# Editing a minibinder against eukaryotic translation elongation factor 1 epsilon-1

A lone tryptophan marked this mostly helical site on eukaryotic translation elongation factor 1 epsilon-1, with glutamines, small alanines and several acidic side chains nearby.

Target sequence: MAAAAPGAAELELLERLLGLPAGNKYGVQGERKVPVLQTNNGPGLTGLMTIAAHLVRQAKKEQLLGNTAEEKAVVQQWLEYRVTRVNGGSSKEDTRIILKDLNMHLEDKVYLAGNIFTLADILMYYGLHHIMVDLTVQEKEKYLNVSRWFNHIQHYPGVRQHLSNVVFIKNRLYTNAH

Starting binder, 77 residues: GGGGDDDDDEARQELFERLLPVLLKQPPERKPYFIKYLEQVAVDEGFSDSQRERIAELKEEAEREDAEERRRRRRRQ

Folding the sequences together gives this model.
Amino acid sequence: MAAAAPGAAELELLERLLGLPAGNKYGVQGERKVPVLQTNNGPGLTGLMTIAAHLVRQAKKEQLLGNTAEEKAVVQQWLEYRVTRVNGGSSKEDTRIILKDLNMHLEDKVYLAGNIFTLADILMYYGLHHIMVDLTVQEKEKYLNVSRWFNHIQHYPGVRQHLSNVVFIKNRLYTNAH
Amino acid sequence: GGGGDDDDDEARQELFERLLPVLLKQPPERKPYFIKYLEQVAVDEGFSDSQRERIAELKEEAEREDAEERRRRRRRQ
């Protein structure tokens, strides 16, 4: 395995989650270090979103991309959001905007696409992990729907793996007891 | 008829009609990402010039809405 670019570590987590054999070689391209996957049977694949979708299809788990046209569109929108807004922003202001947007969206939803677990949940979880690890108790309470969703995803079978568990105190998820 | 051009046009229009409400429910800051997907669907499915023109109008509207929302956020901050 080549030295990990940021996207490569996430793709390795995804490979393990999907039950795919190890052995893919990930490179990087450009100043943004966009991941590249060399395939045996065609041109290389560039970008986290393209490669992740390829892995889902390779694992024969295409339901993770959504089943209906509507679900596929919502999944694709969140994947694009993950690779452009989440990857492109790293300031505290960008983080606040991302968390606020997600918190509003998740108010009445179990998963990003609604009622089904998809690749959008997986990649958003991996992309937000470093942010959620650093949130204070007050911030976790402020973004209650994100906290509920993140906690649900990190306990979804096979998802968390070696990543640290982010602690959420149940009383604080459902009360303002500070 | 059978699987001719009329059936394909009806399927394309039905797909467009199914995706439009999903787009309209998105907040302004996320509509551009949905539009990007819709543009790809238009290419993949061979949407008509009229449908592509409608998508372009939606794109312009979404960009205006996003810019207005960003401006409103700055005023509140």

Every structure and binding change here was computed from modelled interfaces, and none was measured.

At the start, the binder's first helix lay against target A69 and E70, while its second ran along the target from K72 to Y81 and reached D101. Each variant was built on the baseline, meaning the best design up to that point.

## F34->T + Q40->R + S50->E

With these edits, the binder was predicted to engage the target far better. On binder helix 2, F34 had rested against target A73 and Q77, whereas the smaller threonine hydrogen-bonded to Q77. Binder Q26, in a loop, also gained a hydrogen bond and packing there. Binder Q40 had lacked a steady partner, but arginine formed a salt bridge with target E80. Position 50 in helix 3 stayed off the interface.

The new polar pairings plausibly outweighed some packing lost by binder R30 and Y37, though no edit was isolated. This variant became the baseline.

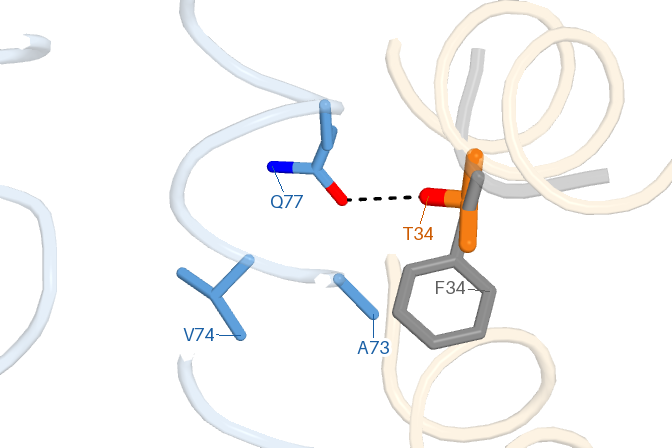
F34->T beside target A73, V74 and Q77, with the old side chain gray, the new one orange and target residues blue. Here and below, any dashes link polar atoms that lie close in one sampled model; the text goes by what most predictions agree on, which may be fewer bonds.

## Q26->E + E29->Q + R40->V

This set made the binder bind far worse in the model, and it was dropped. No reliable pose emerged, so only the old contacts offered clues. Valine could not keep binder R40's salt bridge to target E80, and Q26->E put a charge where an amide had bonded to target Q77. Those changes may have swamped any relief from neutralizing binder E29 near target D101.

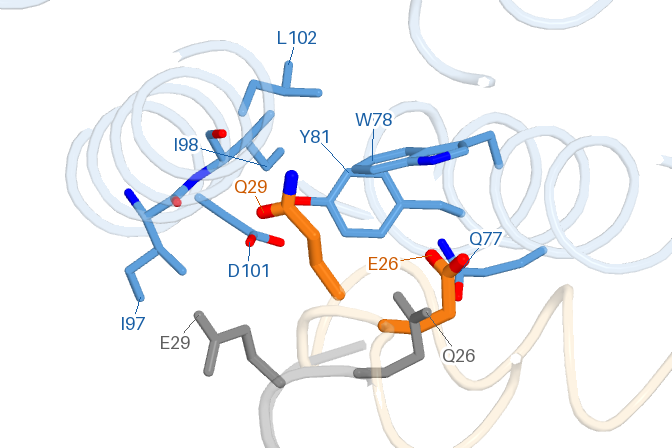
Q26->E + E29->Q laid onto the baseline pose, near target Q77, W78, Y81 and D101.

## L20->A + E29->I + R70->E

Together these edits sharply weakened predicted binding, so the baseline stood. Binder E29 and R70 had each sat near a like charge, target D101 and R85 respectively, and L20 in helix 1 had made no steady target contact. The variant could not be placed with confidence, and the old contacts did not explain the loss.

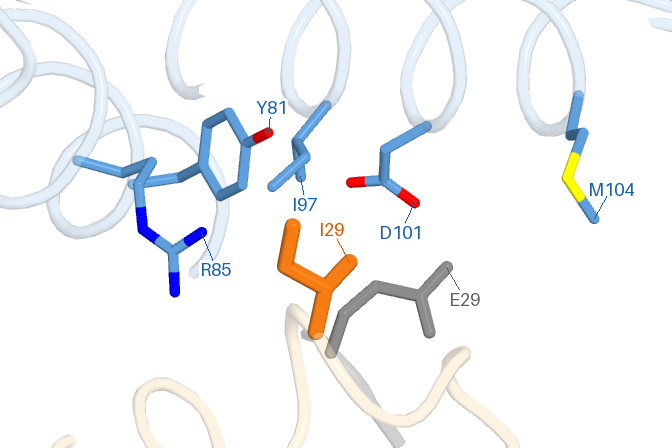
E29->I with target Y81, R85, I97 and D101.

## V22->Y + P27->Y + T34->Q + Y37->E

The computed affinity of this variant trailed the baseline's by a wide margin. Binder V22 had leaned on target E70, P27 had grazed D101, T34 had bonded to Q77, and Y37 had covered A73 and Q76. The new pose was uncertain, but added bulk, a loop without its proline and an acid replacing a packing ring were all plausible costs. Nothing was kept.

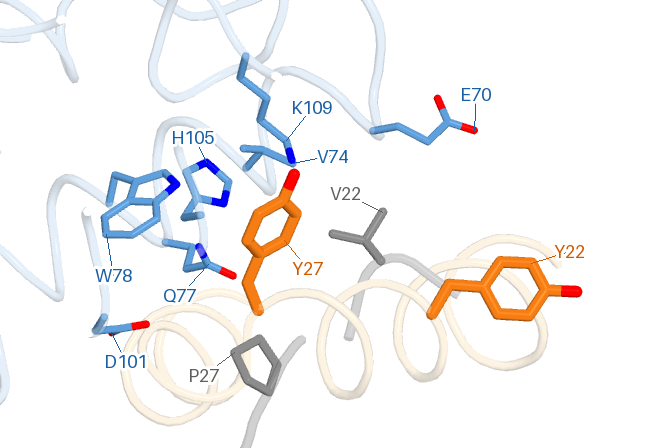
V22->Y + P27->Y overlaid on the baseline pose, with target E70, Q77, W78 and D101.

## L15->W + Y33->N + Y37->D + R40->E

Once the binder took on these edits, its expected engagement was badly impaired, and they were discarded. Binder Y33 had spread over target Q77, E80, Y81 and T84, with Y37 on the adjoining patch, while L15 had only brushed target A69. The model found no convincing pose. Removing both rings probably stripped much of helix 2's packing, and R40->E put an acid where target E80 had had a positive partner.

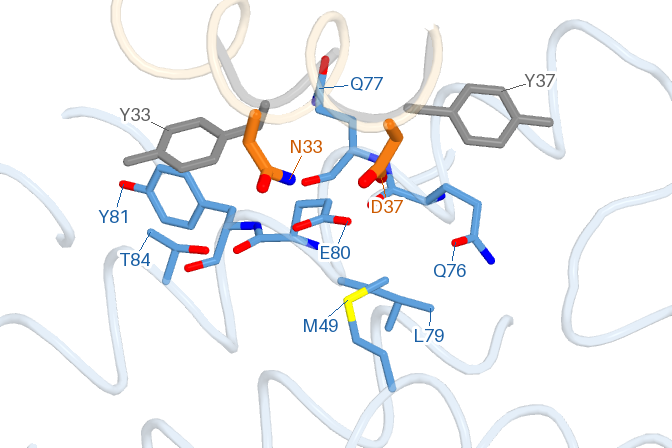
Y33->N + Y37->D on the baseline pose, facing target Q76, Q77, E80, Y81 and T84.

## E29->Q + Y37->E + R73->Q + R74->G

These edits made for a much poorer predicted binder, with no dependable pose, and were not kept. In binder helix 3, R73 had skimmed target I97 and R74 had had no steady partner. Binder Y37 was the more substantial contact, and it had now become an acid in several unfavorable variants, though always alongside other edits.

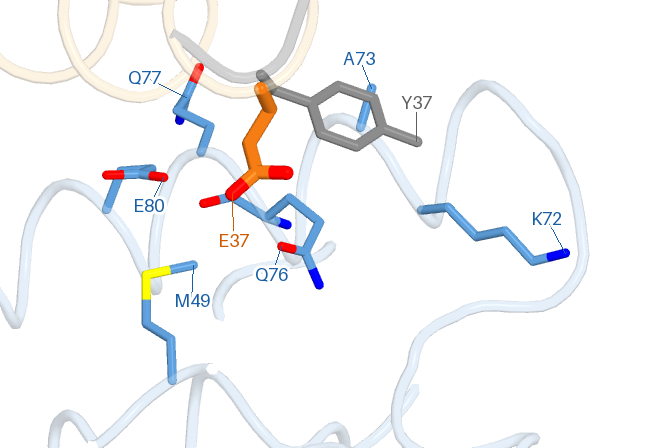
Y37->E superposed on the baseline pose, near target K72, A73, Q76 and E80.

## E29->I

This single edit strengthened modelled binding and entered the baseline. Binder E29, early in helix 2, had held a negative charge close to target D101. Isoleucine instead packed against target R85 and D101, and binder R30 regained its contact with target Q77.

The likely explanation was that packing replaced repulsion. The same edit had appeared with L20->A + R70->E, so that earlier loss seemed to depend on its companions.

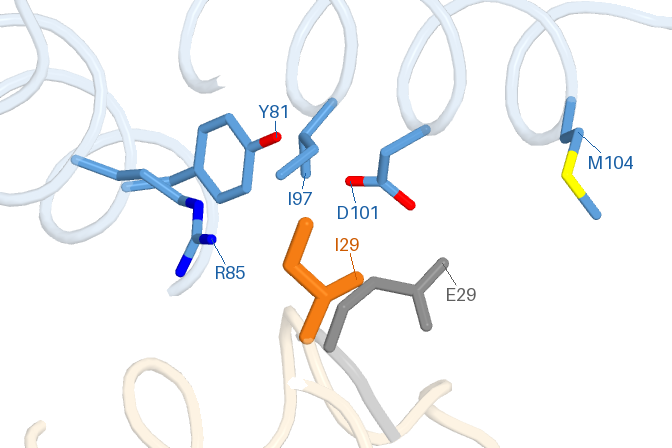
E29->I among target Y81, R85, I97, D101 and M104.

## G4->D + I29->E + T34->F

Predicted affinity fell below the baseline's, so I29 and T34 stayed. Glutamate at binder position 29 again sat by target D101, and phenylalanine at 34 traded the hydrogen bond to target Q77 for packing on A73 and Q77. Binder Y33 lost touch with Q77, and R40 lost a hydrogen bond it had been making to target Q76. Loop position 4 made no steady contact either way, leaving the two reversions as the likelier causes.

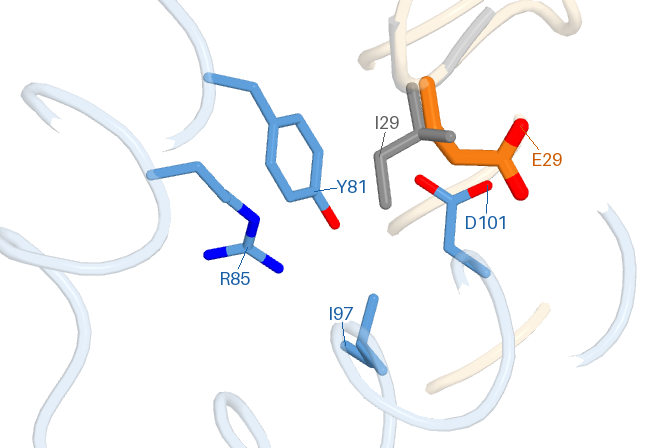
I29->E next to target Y81, R85, I97 and D101.

## D7->A + E17->N + D66->L + R70->E

With this set, the binder was expected to engage the target better, and all four edits were carried forward. None of these positions, in helices 1 and 3, touched the target steadily before or after. However, binder R73 left the like charge of target R85 and formed a salt bridge with target E93, which suggested an indirect benefit.

R70->E had now also appeared in an improved design, making L20->A the leading suspect in their shared loss, perhaps through damage to the binder's own fold.

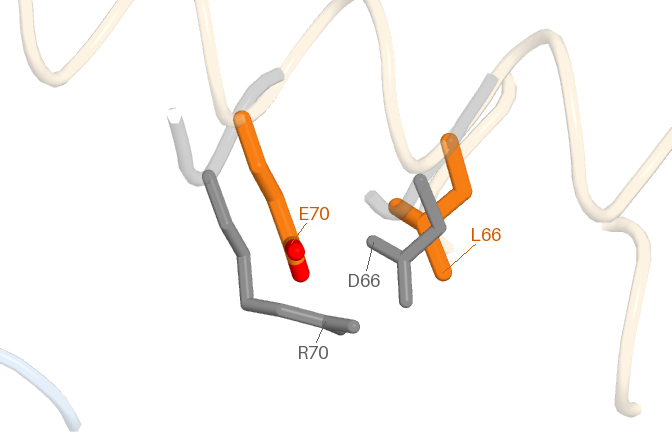
R70->E + D66->L on the binder, with no target residue near enough to draw.

## L19->I + K36->L + Y37->A

This combination greatly weakened computed binding and was set aside. Leucine at binder position 36 still lay against target E80 but could not form lysine's salt bridge. Alanine at 37 touched target Q76 and Q77 but gave up A73, while position 19 shifted from target A69 to A73. Binder V22 lost target E70, and Q26 lost Q77. Removing a charge pair and a large ring may have unsettled the wider interface.

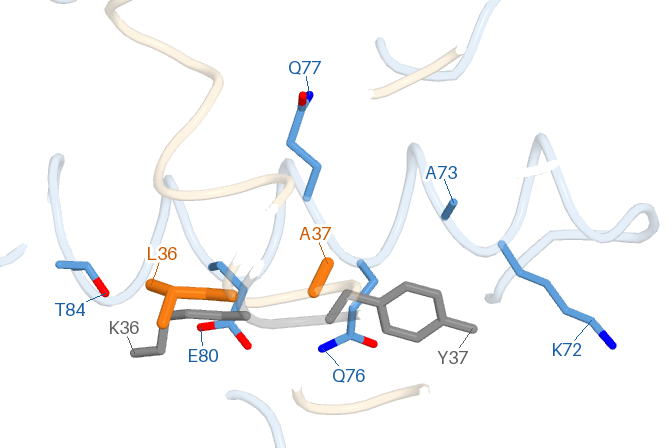
Y37->A + K36->L against target A73, Q76, Q77 and E80.

## R18->Q + I29->V + R40->Q

The modelled affinity lagged far behind that of the baseline, which was retained. Binder R18 had formed a salt bridge with target E70, whereas glutamine merely touched A69. The shorter valine at 29 reached target R85 but not D101, and glutamine at 40 lost the bond to target Q76. Binder Q26 also let go of target Q77. New hydrogen bonds from binder R30 and Y33 apparently could not compensate.

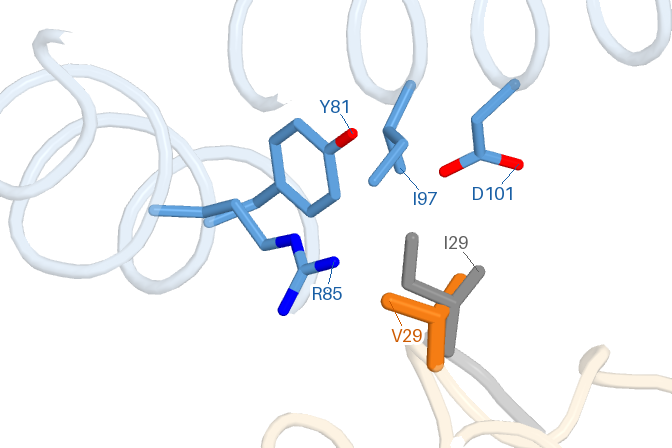
I29->V near target Y81, R85, I97 and D101.

## R18->Y + P27->Y + Y33->E

When the binder carried these edits, its predicted engagement was severely impaired, and they were rejected. The pose was unresolved, but tyrosine could not supply binder R18's charge opposite target E70. Y33->E also replaced a broadly packed ring, by then hydrogen-bonded to target R85, with an acid near target E80. Either could have hurt, as could losing the loop proline.

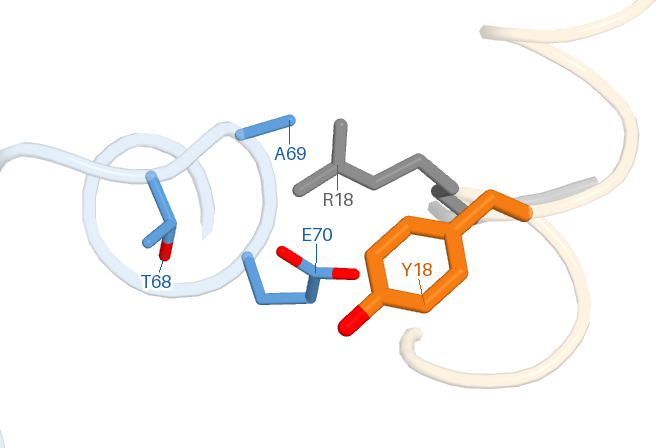
R18->Y laid onto the baseline pose, beside target T68, A69 and E70.

## V22->L + I29->V + Y37->F

These edits made the binder bind far worse by prediction, leaving the baseline unchanged. All were conservative, but each altered a packing residue: binder V22 on target E70, I29 on R85 and D101, and Y37 on A73 and Q76. No trustworthy pose was found, and the old contacts did not account for so large a drop.

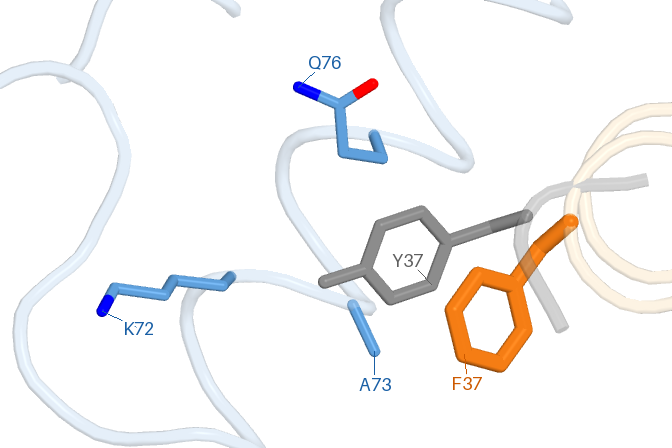
Y37->F overlaid on the baseline pose, with target K72, A73 and Q76.

## L19->I + P21->G + E69->W

This trio strengthened predicted binding and was adopted. In binder helix 3, tryptophan at 69 packed against target I97, a hydrophobic contact the glutamate had not made. In helix 1, position 19 again moved from target A69 to A73, while binder R18 picked up A69 and V22 picked up A73.

Position 21 stayed out of contact, though removing its proline may have let the helix settle differently. At target Q77, binder R30 gained a hydrogen bond as T34 lost one. The gain could not be assigned to any one edit.

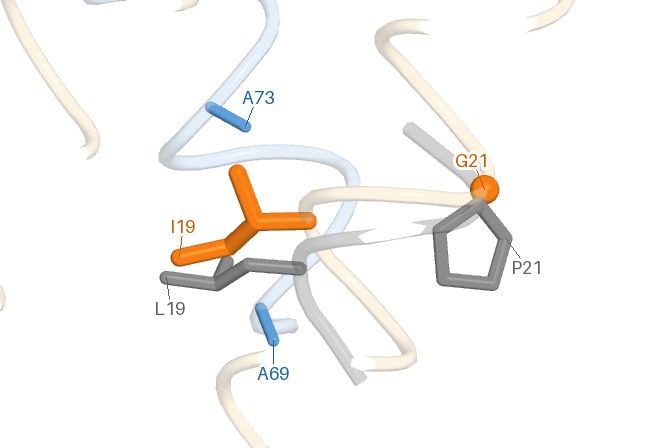
L19->I + P21->G with target A69 and A73.

## R18->Q + I29->T + R30->Y

The expected affinity fell far short of the baseline's, and the edits were dropped. Binder R30 had stretched across target Q77, W78, Y81 and H105 and paired with D101. Tyrosine kept only packing on Q77 and W78. Threonine at 29 made no steady contact, and the salt bridges from binder positions 18 and 36 to target E70 and E80 vanished. Losing partners for these acids was the likely cost.

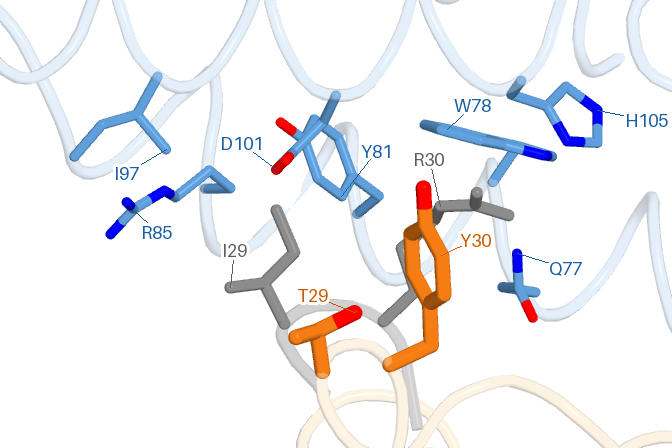
R30->Y + I29->T amid target Q77, W78, Y81, D101 and H105.

## The final design and what the target favored

The best design came from the L19->I + P21->G + E69->W variant and was predicted to bind far better than the start. In all, it carried D7->A + E17->N + L19->I + P21->G + E29->I + F34->T + Q40->R + S50->E + D66->L + E69->W + R70->E.

Final sequence: GGGGDDADDEARQELFNRILGVLLKQPPIRKPYTIKYLERVAVDEGFSDEQRERIAELKEEAERELAEWERRRRRRQ

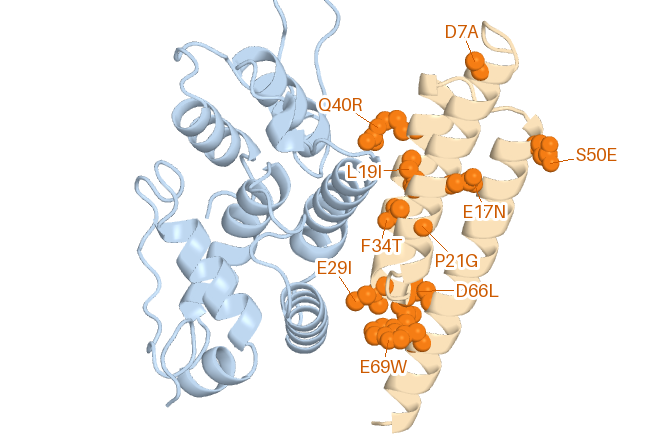
The final complex, with the target pale blue, the binder pale orange and side chains that differ from the start as orange spheres.

The predictions favored long, positive side chains opposite the target's acids: binder R18 at target E70, R30 at D101, K36 at E80 and R73 at E93. They also favored hydrogen-bond partners for the target's glutamines, with binder Q26 and R30 at Q77 and R40 at Q76. Packing came from binder tyrosines 33 and 37, branched side chains at 19 and 22 over target A73, and binder W69 on target I97.

Only the preference for isoleucine over glutamate at binder position 29 was isolated, and the rest was inferred from grouped edits and modelled contacts. On that evidence, the predictions argued against placing acids near target D101 or E80, replacing either tyrosine, removing the interface's positive charges, or trimming binder L20 just because it lacked a target contact.